# Fitting a helical minibinder to a STAS domain

How do you cover an oily patch of protein when it is ringed by serines and charged side chains? Each binder residue has to suit its own small piece of that mixed surface. That is the problem posed by a STAS domain-containing protein from Nonomuraea, approached here with a 93-residue minibinder.

Target sequence: MLRVTVRRDRSAVVVALKGELDLHTQPLAEDAFAQVLTETAPHPSGVIADLSELTFCDSTGLSALISARHRLAADGRPLVLAGVHDRVTQVLSLTGLDRVFGCYATVAEAASALDQDG

Starting binder: MSFIEKFREAFEYALSLVRPKNPSEEEYEEADEFADERYYRIEQNLDDFEDDPEEIAEILLIFVYVFQLMFSDYEVEIDEDDKRRILEILRRN

Here is the predicted structure of the unmutated complex.
Amino acid sequence: MLRVTVRRDRSAVVVALKGELDLHTQPLAEDAFAQVLTETAPHPSGVIADLSELTFCDSTGLSALISARHRLAADGRPLVLAGVHDRVTQVLSLTGLDRVFGCYATVAEAASALDQDG
Amino acid sequence: MSFIEKFREAFEYALSLVRPKNPSEEEYEEADEFADERYYRIEQNLDDFEDDPEEIAEILLIFVYVFQLMFSDYEVEIDEDDKRRILEILRRN
């Protein structure tokens, strides 16, 4: 089961993923990122995927985040990750995804990084 | 065929989807080093994933996407057929 919420934090949009991100719940995350693409105004500095309450995430779930990053980049908006832990950290390291995503311990740190990059 | 041999074949197939076509010499060396490092790291962790070829296939798809973003001059779409072919290699008896 996955619950997805979208909120603003300063100039960034935060997409919080709570629960399990896998093959069955992946469409919920994809729908939330698609909603961000259609509802954003005025210009946010970027998008933060908050993973701090994610209790399970496999490689299928990470593929959904990669797809979201691609679509957001086409709209000129960076996607960064916050609250990365446990299995997610292992997969990021093994694949080198941690060289592609900005990864931050907290949403506050991610938001600060996006504000500085402007 | 050992699982390591299946993994090697699957990794090479996945990498073939996104290898740069006309890299400079420096770009080629960086891409080759990155791919070798990823191969080694995943290989060292195969025991954690050995019972789940689907998870290894997803890791390889993520690696391919990362590789593409870092080293490819063009965007290659990785689809369900690519995942299926990777799984076929990993599940071969």
């Amino acid at each position: 089961m996955l619950r997805v919420t979208v909120r603003r934090d300063r100039s960034a949009v935060v997409v919080a993923l709570k629960g399990e991100l896998d093959l069955h719940t992946q469409p919920l995350a994809e729908d939330a990122f698609a909603q961000v693409l259609t509802e954003t105004a005025p210009h946010p500095s970027g998008v933060i995927a908050d993973l701090s309450e994610l209790t399970f995430c496999d490689s299928t779930g990470l593929s959904a985040l990669i797809s979201a990053r691609h679509r957001l980049a086409a709209d000129g908006r960076p996607l960064v990750l916050a609250g990365v832990h446990d299995r997610v950290t292992q997969v990021l390291s093994l694949t080198g995804l941690d060289r592609v995503f900005g990864c931050y311990a907290t949403v506050a740190e991610a938001a600060s990084a996006l504000d500085q990059d402007g | 065929m050992s699982f390591i041999e299946k993994f090697r074949e699957a990794f090479e197939y996945a990498l073939s989807l996104v290898r740069p076509k006309n890299p400079s010499e420096e770009e080629y060396e960086e891409a080759d080093e990155f791919a070798d490092e990823r191969y080694y790291r995943i290989e060292q962790n195969l025991d954690d994933f050995e019972d789940d070829p689907e998870e290894i296939a997803e890791i390889l798809l993520i690696f391919v996407y990362v590789f593409q973003l870092m080293f490819s001059d063009y965007e290659v779409e990785i689809d369900e057929d690519d995942k299926r072919r990777i799984l076929e290699i990993l599940r071969r008896n």

All structures and binding effects below are computed predictions, not measurements. Each design adds three mutations to the best design so far and is compared with it. Mutations always refer to the binder.

## Helix 2 and its neighbours

Is there any binding benefit from E37W/R41H/F49W? The binder's Glu37 forms a salt bridge with the target's Arg99, Arg41 grazes Ser93 and Leu94, and Phe49 rests on Arg87, Gln90 and Leu94. None: the set is a large predicted liability. His41 and Trp49 meet only target Leu94, and Trp37 finds no steady partner. Losing the charge pair and Phe49's wider reach probably both hurt.

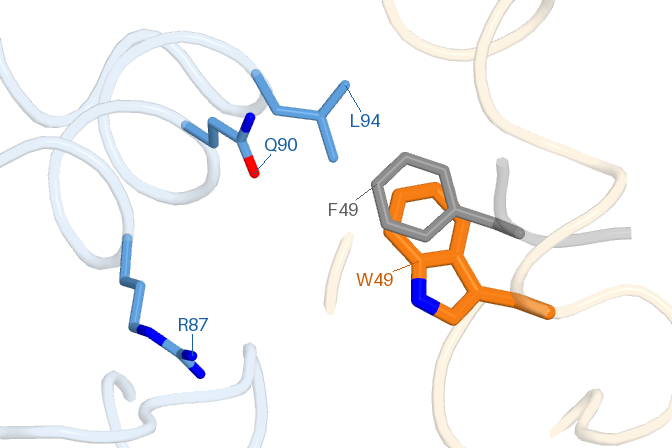
F49W beside target Arg87, Gln90 and Leu94, with the old side chain gray, the new one orange and the target blue. In every panel, a dashed line is a polar contact in that particular model; the text goes by what most predictions agree on, which may be fewer bonds.

Is binding impaired by F34I/E58I/L69S? Binder Phe34 lies against the target's Arg99, Glu58 against Ser59, and Leu69 brushes Arg69 and Val100. Yes, it is predicted to weaken. Ile34 and Ser69 have no lasting contacts, and Ile58 hardly reaches target Ser59, suggesting that the interface's rim has thinned.

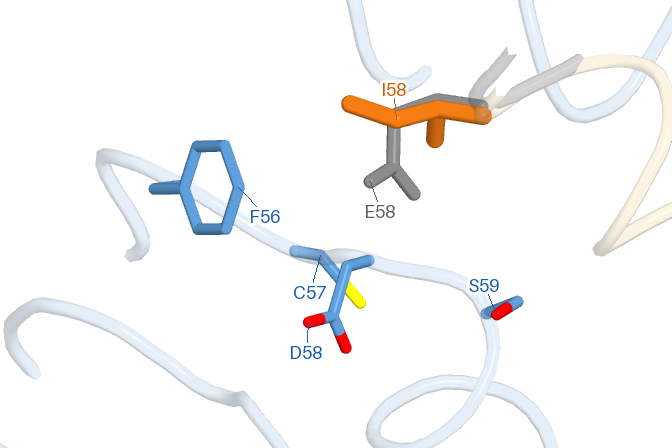
E58I near target Asp58 and Ser59, with the old binder laid onto the new pose.

Which way does binding move with I42M/N45H/F63S? Binder Ile42 and Asn45 both sit on the target's Leu94, while Phe63 skims Thr95. Downward, in the prediction. Met42 and His45 still cover target Leu94, so the contacts explain little. Shrinking Phe63 may loosen the binder's own core.

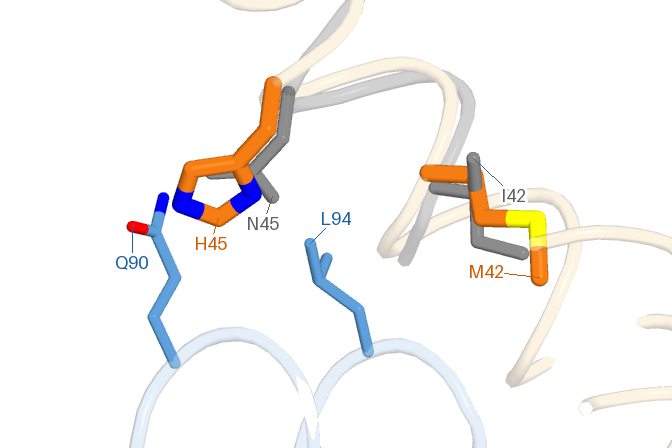
N45H and I42M beside target Gln90 and Leu94.

## Along helix 3

What does E25P/Y65E/M70L do to complex formation? Binder Glu25 has no steady target contact, Tyr65 leans on the target's Ile66, and Met70 on Val100. Complex formation is predicted to be favoured, and this becomes the best design so far. Pro25 makes no contact and Glu65 only grazes the target, but Leu70 spans its Arg99 and Val100. Leucine may fit that ledge better, though the three mutations share the credit.

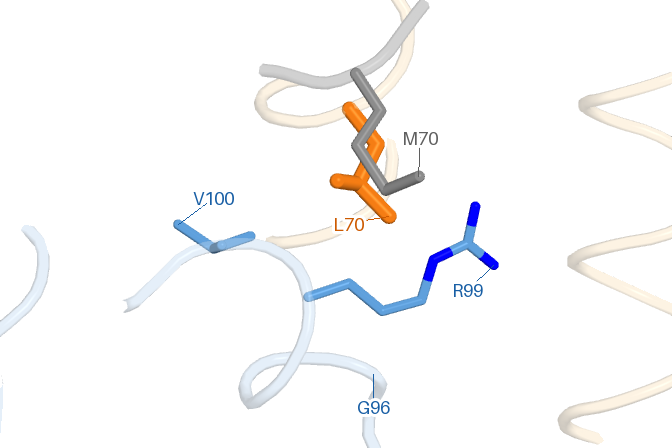
M70L beside target Gly96, Arg99 and Val100.

Does binding gain from Y13F/K21L/E54R, at three binder positions with no steady hold on the target? No benefit and no harm are predicted. The replacements also stay clear of it, which probably explains the tie, and they are not kept.

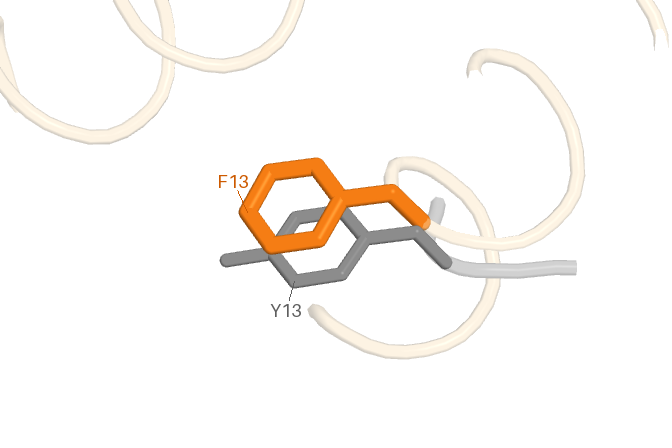
Y13F, with no target residue close enough to draw.

## Around the target's Leu94 and Gly96

Does F34Y/R41W/E65D impair binding? Binder Phe34 covers the target's Gly96 and Arg99, Arg41 hydrogen-bonds to Ser93, and Glu65 brushes Ser63 and Ile66. Yes, the model expects weaker binding. Tyr34 gains a hydrogen bond to the target's Thr95 backbone and Trp41 adds contact with Leu94, but binder Arg38 comes off Thr95 and Gly96. The new contacts may come at the expense of close packing.

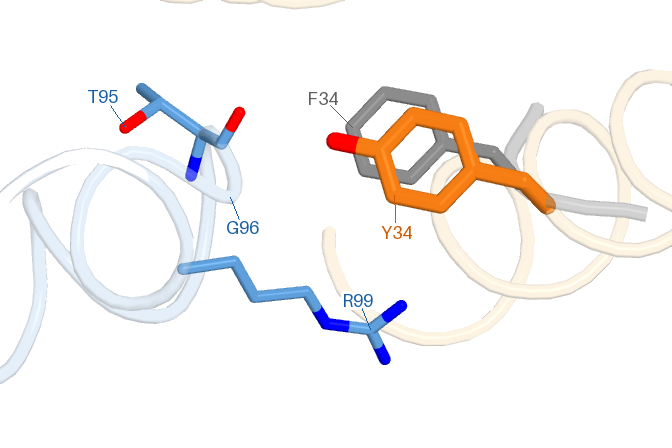
F34Y beside target Thr95, Gly96 and Arg99.

Where does binding go with I42R/E65L/V66A? Binder Ile42 touches the target's Leu94, Glu65 skims Ser63 and Ile66, and Val66 sits on Gly96 and Leu97. Predicted binding stays flat, and the set is left behind. Leu65 settles onto target Ile66, while Arg42 and Ala66 make only light contact. Gains and losses may cancel.

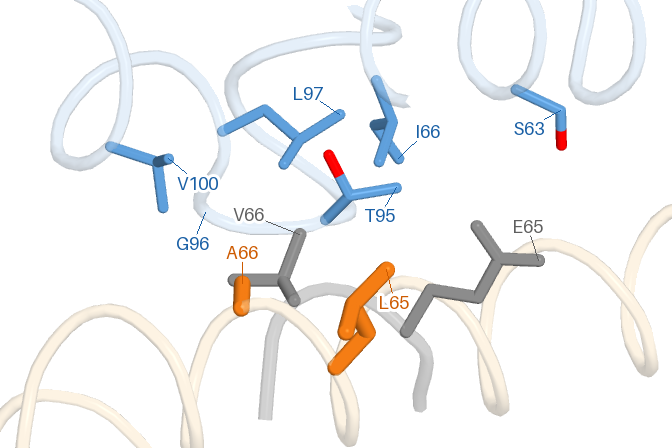
V66A and E65L near target Ile66, Gly96, Leu97 and Val100.

## The patch between the target's Ser59 and Leu97

How does the complex fare with R38F/F49Y/I62R? Binder Arg38 lies over the target's Thr95 and Gly96, Phe49 over Arg87, Gln90 and Leu94, and Ile62 over Ser59, Leu62 and Thr95. It is predicted to be strongly disfavoured, with no reliable binding pose. One plausible cause is Arg62, which brings a charge to a largely nonpolar spot.

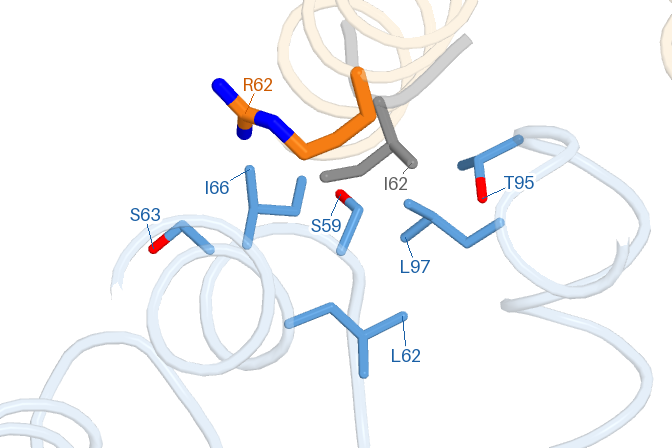
I62R near target Ser59, Leu62, Thr95 and Leu97.

Is anything gained from R41Y/I62L/V66A? Binder Arg41 hydrogen-bonds to the target's Ser93, Ile62 meets Ser59, Leu62 and Thr95, and Val66 meets Gly96 and Leu97. Yes, a benefit is predicted, and all three mutations carry forward. Tyr41 lies on target Leu94 and Ala66 on Leu97. The binder's Leu62 keeps isoleucine's partners and adds Leu97, perhaps because branching farther from the backbone helps it fill the patch.

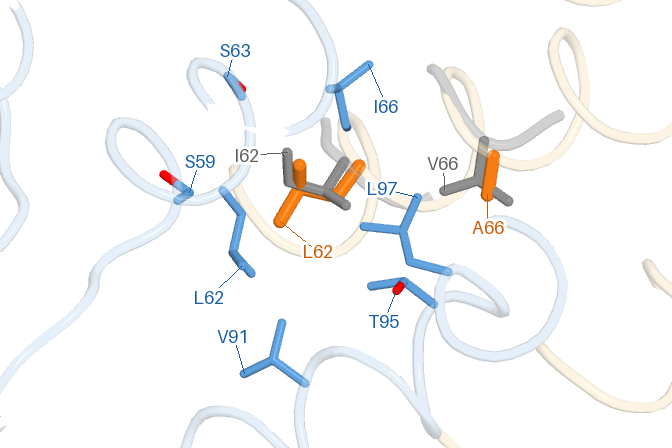
I62L and V66A near target Ser59, Leu62, Thr95 and Leu97.

Does binding suffer with I59M/L62D/F63G? The binder's Leu62 covers the target's Ser59, Leu62, Thr95 and Leu97, while Ile59 and Phe63 graze Thr95. Yes, severely in the prediction, and no trustworthy pose emerges. Burying aspartate would mean stripping water from its charge, and glycine may destabilize the helix too.

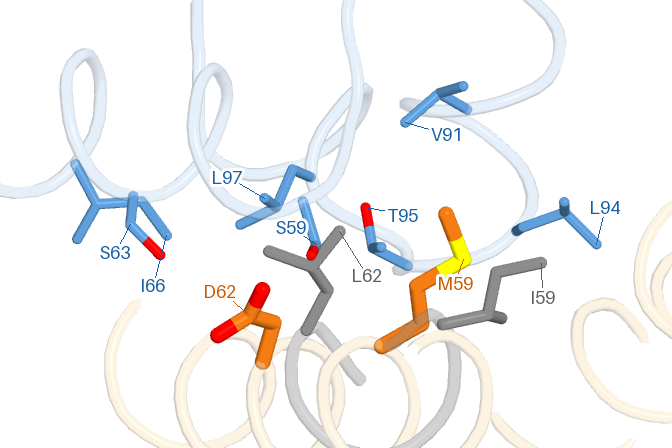
L62D and I59M near target Ser59, Leu94, Thr95 and Leu97.

In which direction does I42K/V64L/D79S take binding? Of the original binder residues, only Ile42 steadily touches the target, at Leu94. Downward, by prediction. Lys42 keeps that contact and adds a backbone hydrogen bond, but binder Asn45 leaves target Leu94 and Glu55 loses its salt bridge to target Arg87. These indirect losses may outweigh the gain.

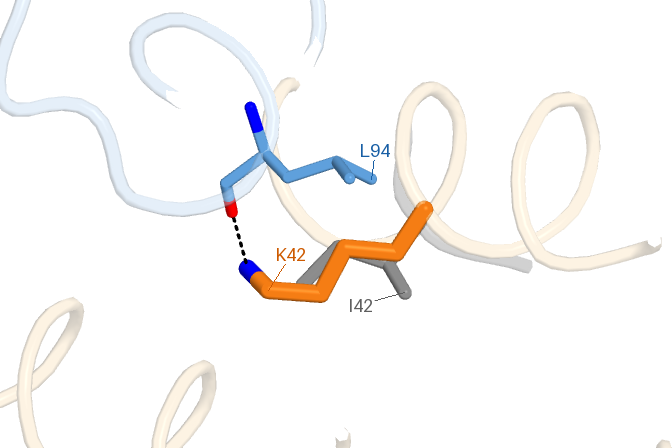
I42K beside target Leu94.

What follows from F49Y/L62A/E65Q? Binder Phe49 contacts the target's Arg87, Gln90 and Leu94, binder Leu62 fills the central patch, and Glu65 touches target Ile66. Complex formation is predicted to be heavily disfavoured. Gln65 holds its place, but Tyr49 keeps only target Leu94 and Ala62 only Thr95. Alanine is probably too small for the space.

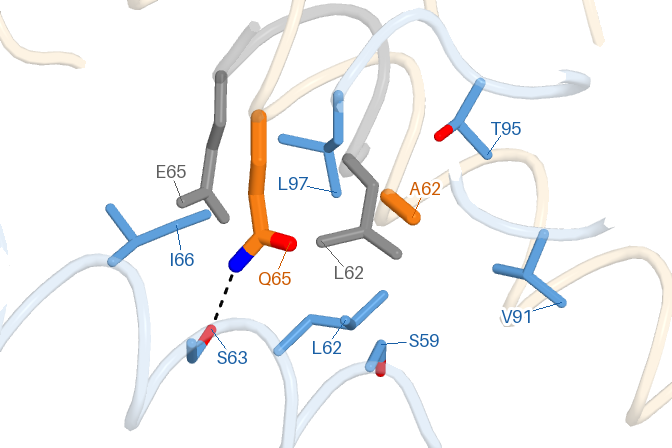
L62A and E65Q near target Leu62, Ile66, Thr95 and Leu97.

Does L62I/F63M/L70M offer any benefit? Binder Leu62 occupies the same patch, Phe63 brushes the target's Thr95, and Leu70 spans Arg99 and Val100. No, it is a predicted liability. Ile62 and Met70 keep the same partners and Met63 presses closer to target Thr95, so contacts alone don't explain it. Two mutations undo parts of earlier improvements, hinting that side-chain shape matters.

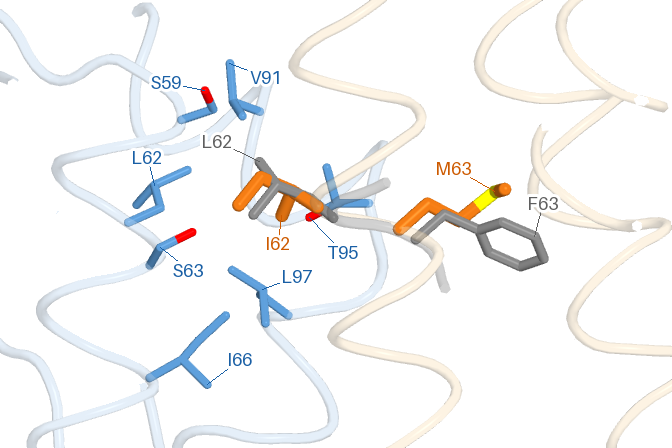
L62I and F63M near target Leu62, Val91, Thr95 and Leu97.

## From the target's Gln90 to Val100

Is binding weakened by D48N/F49H/L70V? Binder Asp48 hydrogen-bonds to the target's Gln90, Phe49 covers Arg87, Gln90 and Leu94, and Leu70 covers Arg99 and Val100. Yes, according to the prediction. Asn48 and His49 lose steady contact, and the shorter Val70 reaches only target Arg99. Binder Glu37's salt bridge also goes, so both ends of the interface appear to loosen.

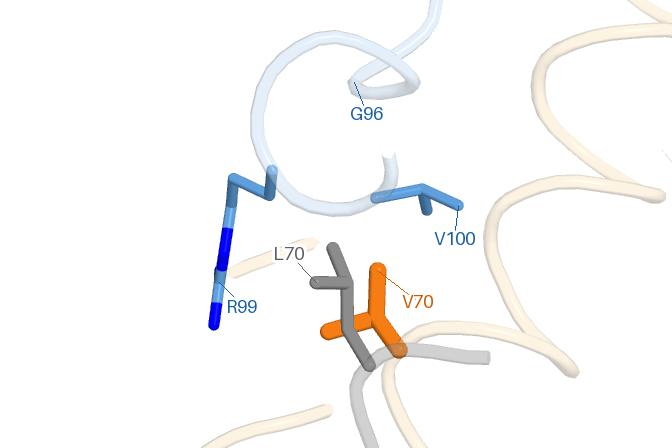
L70V beside target Gly96, Arg99 and Val100.

Which way does F34V/D48T/L62K shift binding? Binder Phe34 rests on the target's Gly96 and Arg99, Asp48 bonds to Gln90, and binder Leu62 sits in the central patch. Sharply downward, the model predicts. Val34 and Thr48 hardly reach the target. Lys62 finds a hydrogen bond to target Ser63 but loses Leu97, likely a poor trade for placing a charge there.

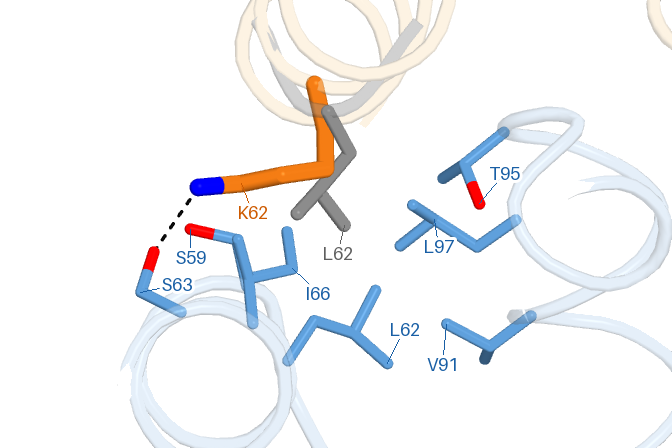
L62K near target Ser59, Leu62, Ser63 and Leu97.

What becomes of the complex with L62E/F63L/A66D? Binder Leu62 and Ala66 both touch the target's Leu97, with Phe63 skimming Thr95. Its formation is predicted to be strongly disfavoured, and the pose is uncertain. Two carboxylates facing nonpolar side chains would probably have little to replace their lost water.

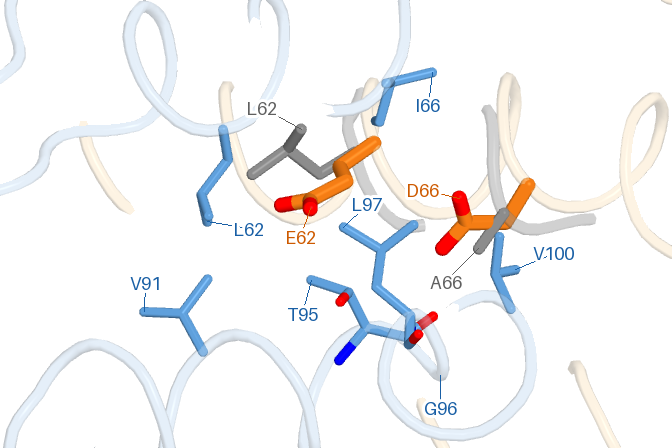
L62E and A66D near target Leu62, Ile66 and Leu97, with the variant laid onto the earlier design's pose.

## The edges of the patch

Does R38Q/E65V/L69Y help binding? Binder Arg38 lies on the target's Thr95, near the like charge of Arg99, while Glu65 touches Ile66 and Leu69 touches Val100. No, it is predicted to hurt. Gln38 bonds to the backbone of target Ser93 and Leu94, Val65 stays on Ile66, and Tyr69 reaches Ile66, His70 and Val100. These contacts offer no clear explanation, though the arginine's packing may be missed.

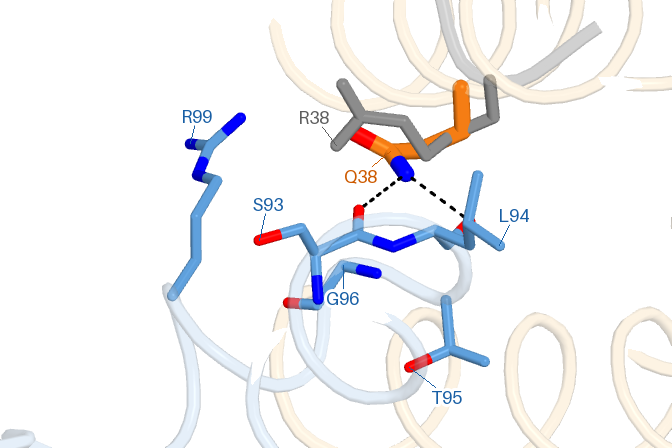
R38Q near target Ser93, Leu94, Thr95 and Arg99.

Is binding impaired by M1S/I56L/E58Q? Binder Met1 and Ile56 have no steady target contacts, and Glu58 touches and hydrogen-bonds to the target's Ser59. Not at all: predicted binding is enhanced, giving a new best design so far. Gln58 stays against target Ser59 and bonds to Ser63. A neutral amide may suit the neighbourhood of the target's Asp58, although Ser1 and Leu56 could contribute from outside the interface.

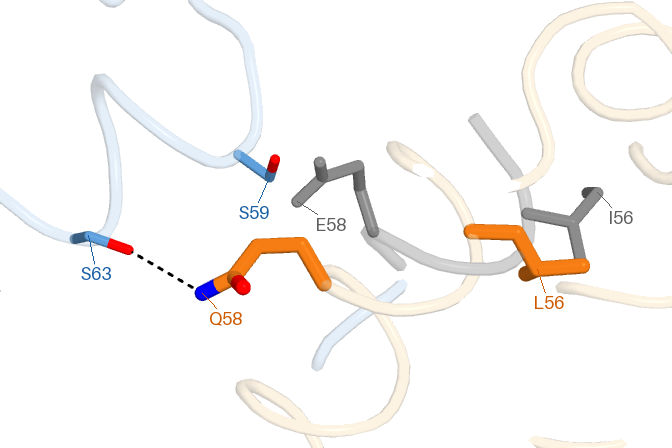
E58Q and I56L, with target Ser59 and Ser63.

Where does F34L/F63E/A66D send binding? Binder Phe34 covers the target's Gly96 and Arg99, Phe63 grazes Thr95, and Ala66 touches Leu97. Far downward in the prediction, with no dependable pose. Acidic side chains beside a nonpolar surface are again the likely trouble.

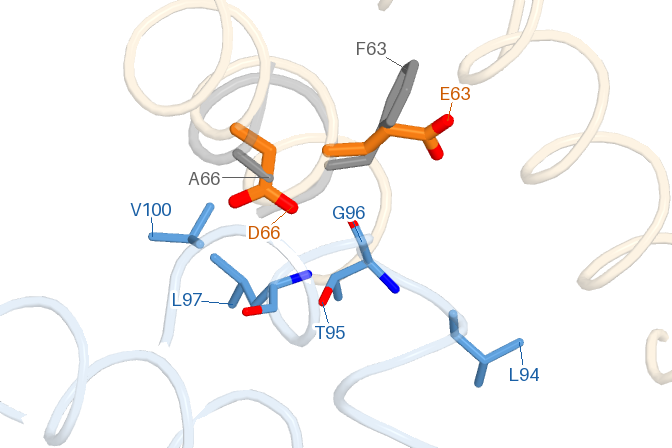
A66D and F63E near target Thr95, Gly96 and Leu97, with the variant laid onto the earlier design's pose.

## What this target wants

The best design overall combines E25P/Y65E/M70L, R41Y/I62L/V66A and M1S/I56L/E58Q. It is predicted to bind far better than the start, with a confidently modelled interface.

Final binder: SSFIEKFREAFEYALSLVRPKNPSPEEYEEADEFADERYYYIEQNLDDFEDDPEELAQILLLFVEAFQLLFSDYEVEIDEDDKRRILEILRRN

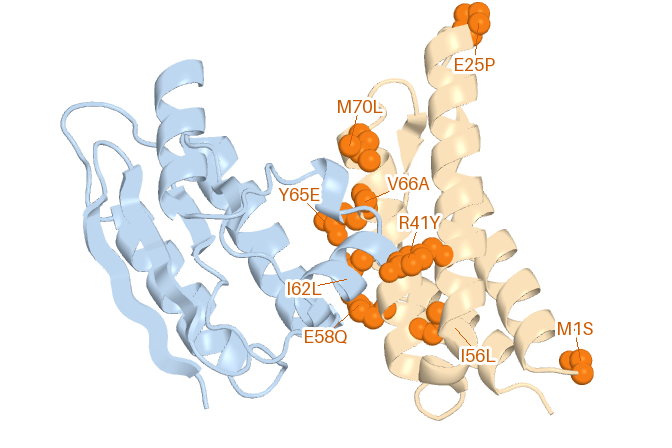
The final complex, with the target pale blue, the binder pale orange and side chains that differ from the start as orange spheres.

The predictions favour a nonpolar centre on the binder's third helix: leucine at 62 against the target's Leu62 and Thr95, a small uncharged residue at 66 against Leu97, and leucine at 70 against Arg99 and Val100. On the second helix, they favour surrounding the target's Leu94 with Tyr41, Ile42, Asn45 and Phe49, and meeting its Arg99 with Phe34's ring and Glu37's charge. Binder Arg38 stays over the target's Thr95 and Gly96.

Polar groups fit at the rim, where binder Glu55 and Gln58 bond to the target's Ser59 and Ser63, Asn45 to Gln90, and Glu65 to His70.

The predictions argue against a charge or a tiny side chain at binder position 62, and against aspartate at 66. Every design that replaces Phe34, Phe49 or Phe63 also fares worse. Because mutations always come in threes, these are patterns across designs, but they suggest that extra hydrogen bonds seldom make up for disturbed nonpolar packing.